Mutations in a minibinder against a PadR family regulator

The target is a PadR family transcriptional regulator from Syntrophomonadaceae.

Target sequence: MDRIQVLIQIGKLGGKDIHYSEVADKIIKSDEYVLKVYEILEKDGYIHRGGLSTGLITEATLTVSGKNFLRNK

Starting binder sequence: SLQQQVRELLQRYQQTEDPEEIRQLEQQLLQLLEQLFTQYETARRAYRASAGASPATRAATESRYEQVKRQAMELRDAIAERRAALA

Co-folded model of the target and the binder:
């Protein structure tokens, strides 16, 4: 449930390079909560968080799977 | 400036075919990317902290945040593009 809300919010914010704090502000959750959800969404293939310096990249971008999931809701 | 260093090194990185030079330039660019991400996080914190500040201060902190974010993401994307071209 909350994972879907985060994914929807990433899409509403433009779906590219969305910092977790922007989502946290919109859904009224902590930064830490949203970071944890980002990890789950990336593992499930709905977002990616860049590949060059993963420890420093905190922005989410929708994958094709993520875009398709949002389109089908 | 950091922007000048990025432009100069990225141009060389995109043009060279010497494997040793490619490796060396990528390491330098990744170090500059780390610096840009540090500036980005600093600028983001300043913007978030400016919520109670004057409209002029909020506009300035927002502009700085957006500028540094764009610079960091452009460098990240350029490195990724070159890596993909070399694969």
């Amino acid at each position: 449930m909350d994972r879907i809300q985060v994914l929807i919010q990433i899409g509403k914010l433009g779906g590219k390079d969305i910092h977790y704090s922007e989502v946290a502000d919109k859904i009224i959750k902590s930064d830490e909560y949203v970071l944890k959800v980002y990890e789950i969404l990336e593992k499930d293939g709905y977002i990616h968080r860049g590949g060059l310096s993963t420890g420093l990249i905190t922005e989410a971008t929708l994958t094709v799977s993520g875009k398709n999931f949002l389109r089908n809701k | 400036s950091l922007q000048q260093q990025v432009r100069e090194l990225l141009q060389r990185y995109q043009q060279t075919e010497d494997p040793e030079e490619i490796r060396q330039l990528e390491q330098q660019l990744l170090q500059l990317l780390e610096q840009l991400f540090t500036q980005y996080e600093t600028a983001r914190r300043a913007y978030r902290a400016s919520a109670g500040a004057s409209p002029a201060t909020r506009a300035a902190t927002e502009s700085r945040y957006e500028q540094v974010k764009r610079q960091a993401m452009e460098l990240r994307d350029a490195i990724a593009e070159r890596r993909a071209a070399l694969a």

Every structure and binding outcome here is a computed prediction, not a laboratory measurement.

1. Should the binder mutation Lys69Phe be expected to gain binding? Result: No, it is predicted to lose binding. Lys69, on helix 3, forms a salt bridge with the target's Glu22 and a hydrogen bond to the backbone of its Asp17. Phenylalanine can do neither, which probably explains the loss, although the variant cannot be placed reliably on the target. The starting design remains the parent sequence, the best so far and the basis for the next variant.

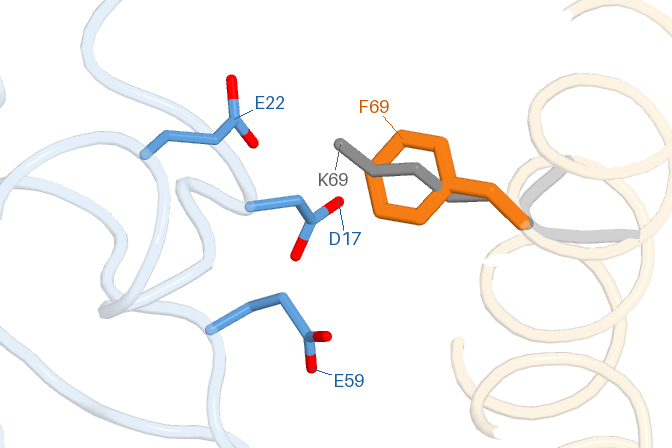
Lys69Phe, overlaid on the parent's pose near target Asp17, Glu22 and Glu59, with the old side chain gray, the new one orange and target residues blue. Here and below, any dashes link polar atoms that lie close in one sampled model; the text follows the consensus of the predictions, so the two can differ.

2. Tighter or looser binding after Leu30Met and Tyr65Phe? Result: Looser, by prediction. Leu30, on helix 2, rests against target Leu52, while Tyr65, on helix 3, only grazes target Glu22. The variant's position is uncertain. A more flexible side chain at 30 or the missing hydroxyl at 65 could be responsible, and neither mutation is kept.

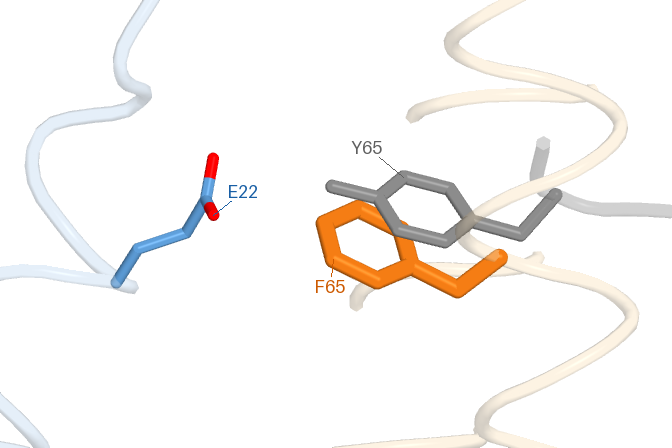
Tyr65Phe, shown with target Glu22.

3. Does the variant with Glu62Leu and Met73Phe bind the target more tightly than the parent sequence? Result: Yes, it is predicted to bind more tightly, and it becomes the parent sequence. Both sites lie on helix 3, but position 62 makes no lasting contact before or after. Met73 lies against target Asp17 and Glu59, whereas Phe73 meets target His19 and Glu22 in a shifted pose. Binder Glu34 and Phe37 now reach target Thr54 and Ser53, respectively, and binder Arg44 loses its hydrogen bond to target Ser21. An aromatic ring against histidine is a plausible source of the gain, though neither mutation is tested alone.

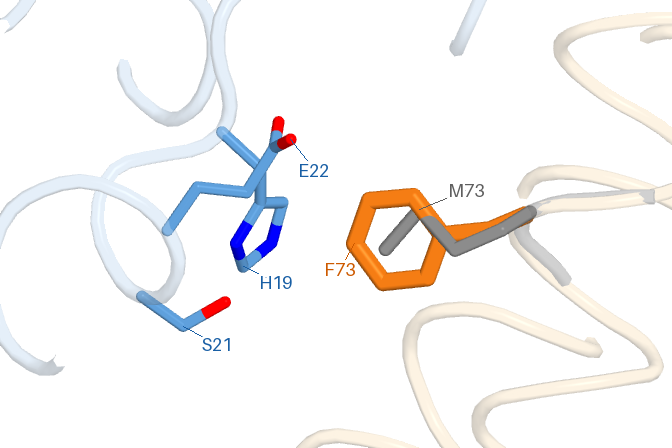
Met73Phe beside target His19, Ser21 and Glu22, with the earlier binder laid onto the variant's pose.

4. Should Tyr65Lys be considered a gain-of-binding variant? Result: No, it loses predicted binding and is set aside. Tyr65 now brushes target Asp25, but the lysine finds no stable partner despite its complementary charge. Binder Arg76 trades its salt bridge with target Glu22 for one with Glu59 and picks up target Leu52. Meanwhile, binder Glu34 loses its hydrogen bond to target Thr54, and binder Phe37 leaves target Ser53. This rearrangement may cost more than it returns.

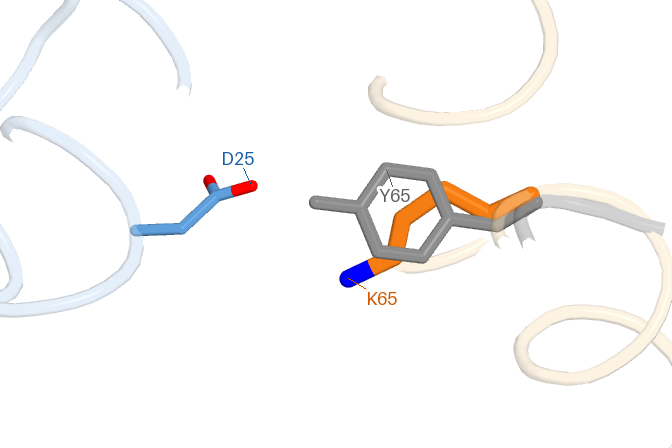
Tyr65Lys near target Asp25, with the earlier binder laid onto the variant's pose.

5. Tighter or looser binding after Phe73His? Result: Much looser in the model, so phenylalanine stays. Phe73 sits against target His19 and Glu22, and with histidine there the binder has no dependable placement. Since only this residue changes, a ring alone appears insufficient; the site seems to prefer the larger, less polar face of phenylalanine.

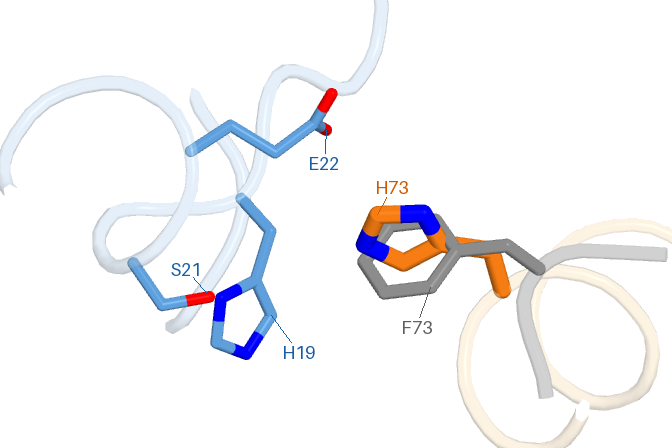
Phe73His, shown with target His19, Ser21 and Glu22.

6. Does the Ala80Lys variant bind more tightly than the parent sequence? Result: Yes, predicted binding is tighter, and the mutation is carried forward. Ala80, on helix 3, hardly reaches target Leu52. Lysine lies along the target's Leu52 and Asp17 and forms salt bridges with its Asp17 and Glu59. A long hydrocarbon stem with a positive tip likely suits this patch, where a leucine neighbors acidic groups. Binder Arg76 also settles against target Leu52 and Glu59. The gain comes even though the contacts with target Ser53 and Thr54 disappear and binder Glu41 approaches the like-charged target Asp31.

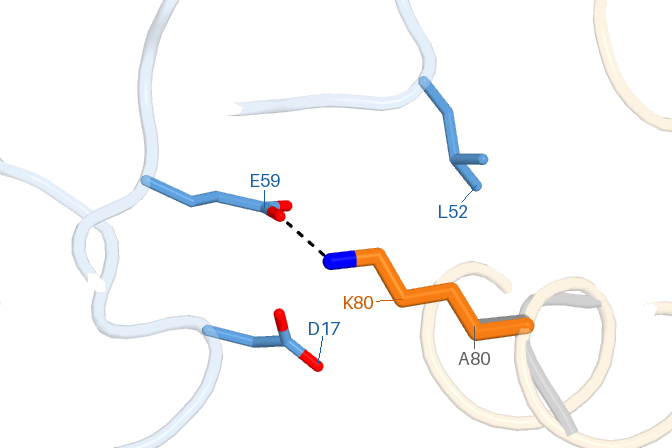
Ala80Lys among target Asp17, Leu52 and Glu59, with the earlier binder laid onto the variant's pose.

7. Should Arg44Tyr with Lys69Phe count as a gain-of-binding variant? Result: No, the predicted loss is large, and the parent sequence stands. Arg44, on helix 2, now leans on target Ser21 and forms salt bridges with target Asp25 and Asp31, while Lys69 only skims target Glu22. No trustworthy arrangement emerges for the variant. Removing positive charges that face an acidic surface is the likely cause, but each mutation's share is unknown.

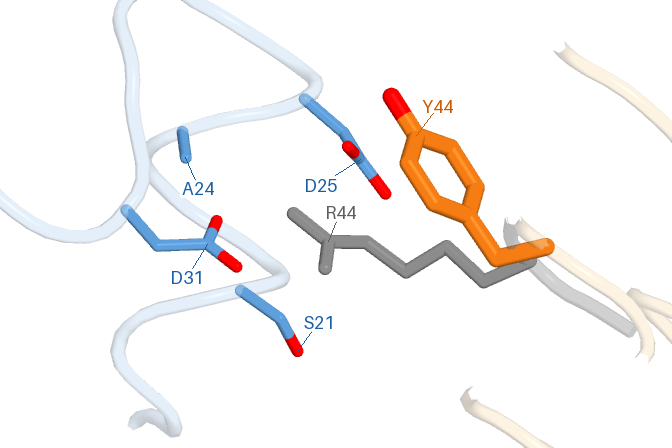
Arg44Tyr, overlaid on the parent's pose near target Ser21, Ala24, Asp25 and Asp31.

8. Tighter or looser binding after Thr16Ser? Result: Neither, really, according to the prediction. Position 16 lies in a binder loop, and neither residue keeps in contact with the target. Removing a methyl group there presumably leaves the interface alone, and the parent sequence keeps threonine.

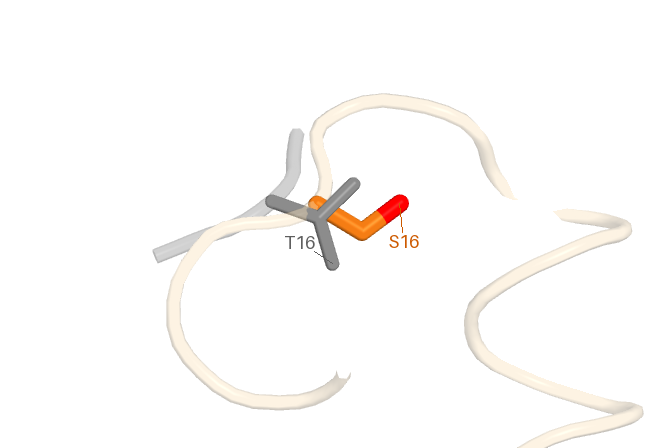
Thr16Ser, with no target residue close enough to draw.

9. Does the Glu74Ser variant hold the target more tightly than the parent sequence? Result: No, computed binding is essentially unchanged, and the mutation is not adopted. Although it directly follows Phe73 on helix 3, position 74 has no steady partner as glutamate or serine. Consecutive residues in a helix point in different directions, which probably explains why these neighbors respond so differently.

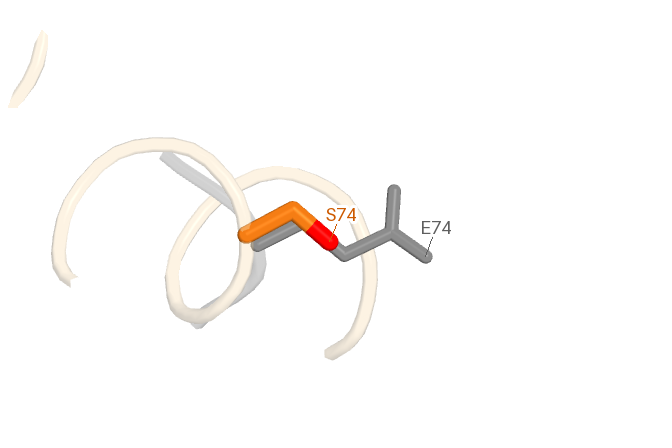
Glu74Ser, with no target residue near enough to be shown.

10. Should Arg48Asn with Thr57Val be considered a gain-of-binding variant? Result: No, the predicted effect is neutral, and neither mutation is kept. Arg48, on helix 2, forms a salt bridge with target Asp25, which the shorter, uncharged asparagine scarcely reaches. Position 57, on helix 3, stays out of the interface. The bridge seems dispensable, perhaps because binder Arg44 also pairs with that aspartate.

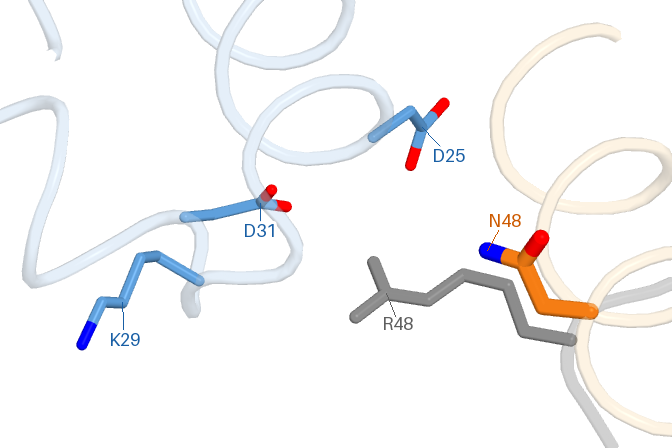
Arg48Asn, shown with target Asp25, Lys29 and Asp31.

11. Tighter or looser binding after Arg44Asp and Phe73Asn? Result: Far looser, as modelled, and the variant is dropped. Aspartate puts a negative charge where arginine pairs with target Asp25 and Asp31, and asparagine removes the ring that lies against target His19 and Glu22. Repulsion and lost packing could both contribute, though the variant's structure is too uncertain to show either.

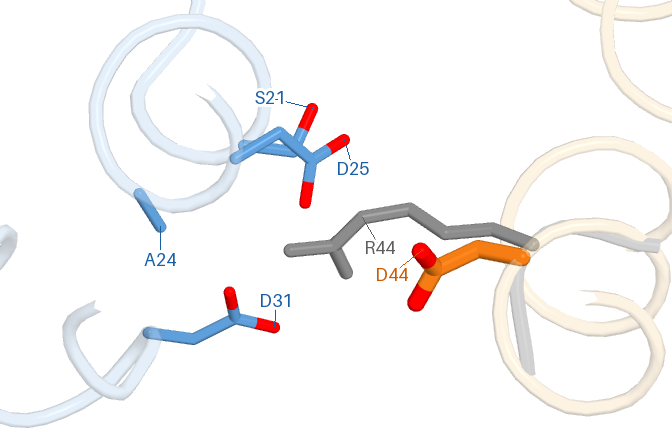
Arg44Asp, overlaid on the parent's pose near target Ser21, Ala24, Asp25 and Asp31.

12. Does the variant with Arg44Gln and Phe73Leu bind more tightly than the parent sequence? Result: No; predicted binding is much weaker, so the parent sequence stays. Glutamine is long and polar but cannot form salt bridges with target Asp25 and Asp31. Leucine is hydrophobic but offers target His19 no flat ring. The variant finds no convincing fit, suggesting that at least one of these sites needs more than a rough chemical resemblance.

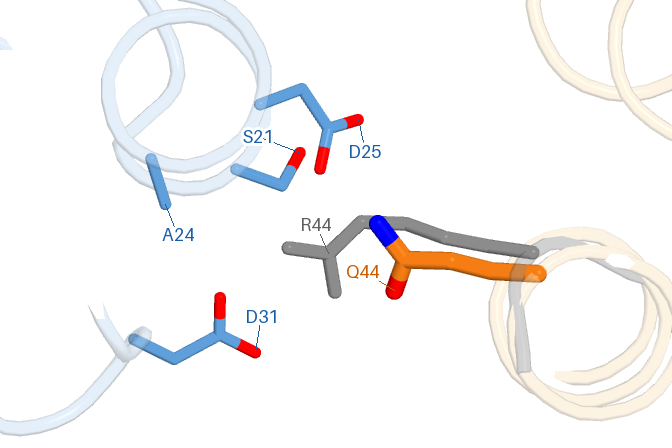
Arg44Gln, overlaid on the parent's pose near target Ser21, Ala24, Asp25 and Asp31.

13. Should Arg44Asn be considered a gain-of-binding variant? Result: No, it is predicted to lose a great deal of binding, and arginine is retained. Asparagine lacks the length and charge with which Arg44 engages target Ser21, Asp25 and Asp31, and the binder's placement becomes unclear. This variant isolates position 44, showing that a mutation there is enough for a large predicted loss even with Phe73 intact.

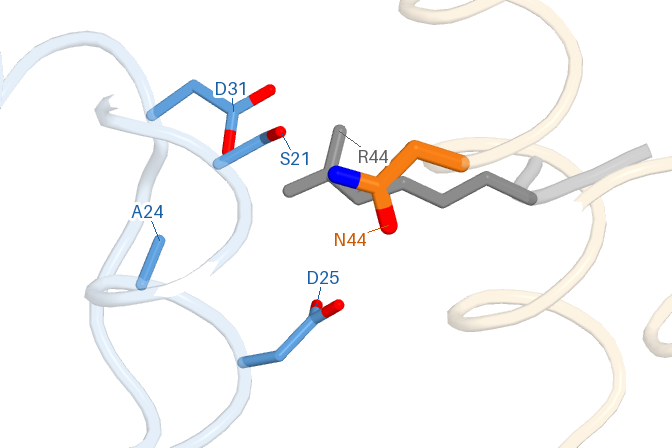
Arg44Asn, shown with target Ser21, Ala24, Asp25 and Asp31.

14. Tighter or looser binding after Phe73Asn and Lys80Tyr? Result: Looser, the model says, and neither mutation goes forward. In a shifted pose, position 73 leaves the target's His19 and Glu22 to touch its Asp17 and hydrogen-bond to its Glu59. Tyr80 gives up lysine's salt bridges with target Asp17 and Glu59, instead resting on target Gly51 and Leu52 and hydrogen-bonding to their backbone. Binder Tyr40 moves from target Ser21 to His19 and Glu59, while binder Leu30 and Phe37 lose target Leu52 and His19, respectively. The new contacts apparently do not repay the lost packing and charge pairing.

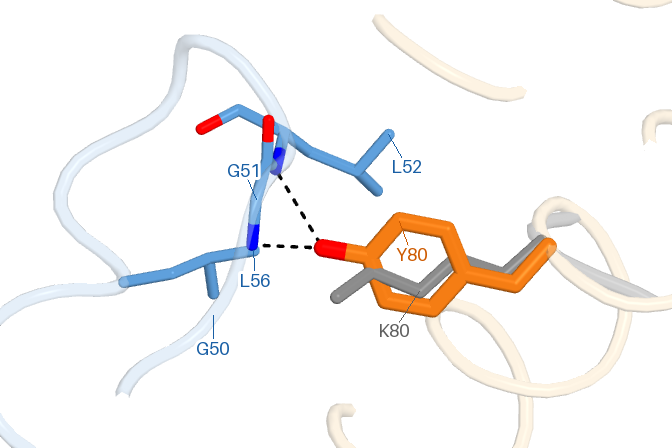
Lys80Tyr beside target Gly50, Gly51, Leu52 and Leu56, with the earlier binder laid onto the variant's pose.

15. Does the variant with Glu41Val and Tyr65His bind more tightly than the parent sequence? Result: No; computed binding is weaker, and the parent sequence is unchanged. Valine at 41, on helix 2, removes the negative charge near target Asp31 and lightly touches target Tyr20 and Leu56. However, Tyr65 hydrogen-bonds to target Asp25 in this parent, and histidine holds no lasting contact. Binder Arg44 gains a hydrogen bond to the backbone of target Ser21, while binder Lys80 stops packing against target Asp17. The losses may outweigh the relief from repulsion, or valine may itself be a poor fit.

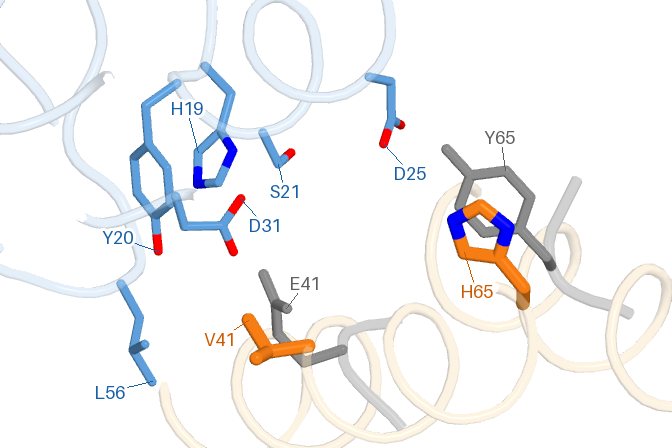
Glu41Val and Tyr65His, shown with target His19, Tyr20, Ser21, Asp25, Asp31 and Leu56.

16. Should Tyr65Arg with Arg76Glu count as a gain-of-binding variant? Result: No, predicted binding falls sharply, and both mutations are discarded. Arg76, on helix 3, hydrogen-bonds to the backbone of target Asp17, lies against target Leu52 and Glu59, and forms a salt bridge with the latter. Glutamate would probably be repelled there. Still, the variant cannot be positioned with confidence, and replacing Tyr65, the partner of target Asp25, may also contribute.

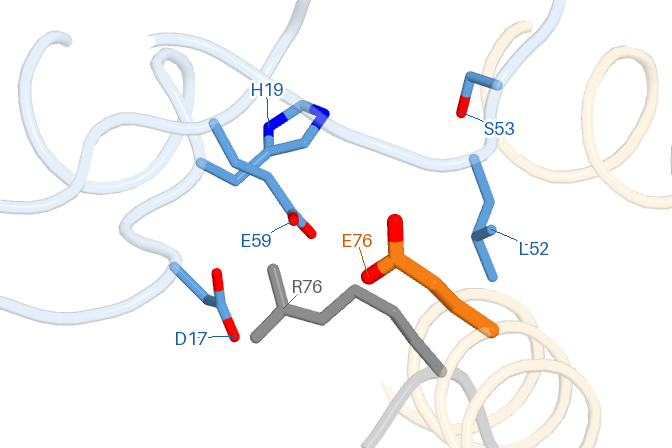
Arg76Glu, shown with target Asp17, His19, Leu52, Ser53 and Glu59.

17. Tighter or looser binding after Glu41Asn and Tyr65Lys? Result: Tighter, by prediction, and both mutations are kept. Asn41 removes the like charge near target Asp31 and just grazes target Tyr20. Lys65 replaces tyrosine's hydrogen bond to target Asp25 with a salt bridge, and binder Lys69 comes to rest against target Glu22. Tyr65Lys alone lowers predicted binding in variant 4, so its value seems to depend on context. Asn41, the Lys80 acquired since then, or both may allow the bridge to form.

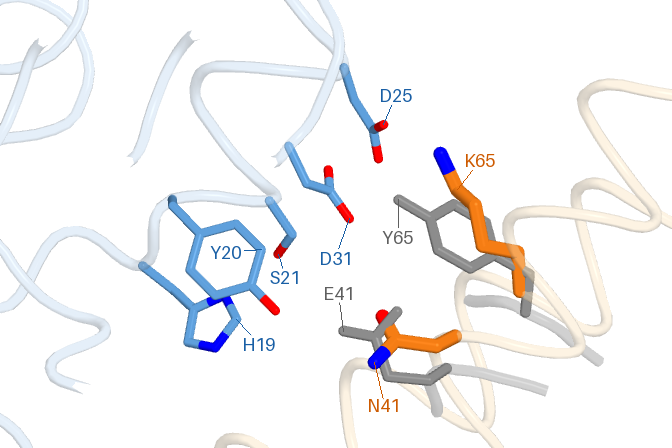
Glu41Asn and Tyr65Lys, shown with target His19, Tyr20, Ser21, Asp25 and Asp31.

Variant 17 is the best design overall, carrying Glu41Asn, Glu62Leu, Tyr65Lys, Met73Phe and Ala80Lys. It is predicted to bind far better than the starting design, and its interface is modelled with confidence.

Final binder sequence: SLQQQVRELLQRYQQTEDPEEIRQLEQQLLQLLEQLFTQYNTARRAYRASAGASPATRAATLSRKEQVKRQAFELRDAIKERRAALA

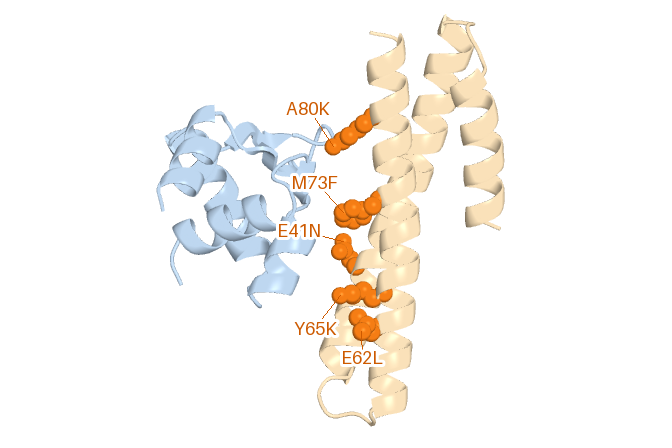
The whole final complex, with the target pale blue, the binder pale orange and the side chains that differ from the start as orange spheres.

What, then, does this target want from a binder? The predictions favor long, positive side chains facing its acidic patches. At target Asp25 and Asp31, binder Arg44 appears central, supported by Lys65 in the final context and by the more dispensable Arg48. At target Asp17 and Glu59, binder Arg76 and Lys80 supply charge, and they join Leu30, Ile79 and Arg83 in packing around target Leu52. The predictions also favor phenylalanine at binder position 73, against target His19 and Glu22. Binder Phe37 shares that histidine, Lys69 pairs with that glutamate, and Tyr40 hydrogen-bonds to target Ser21. Neutral asparagine at 41 is favored together with Lys65, though it is untested alone.

The predictions argue against replacing the binder's Arg44, putting histidine at 73 or placing phenylalanine at 69. With less certainty, because the mutations come in pairs, they also disfavor asparagine or leucine at 73, glutamate at 76 and tyrosine at 80. Mutations away from the interface, as at 16 and 74, are predicted to offer little.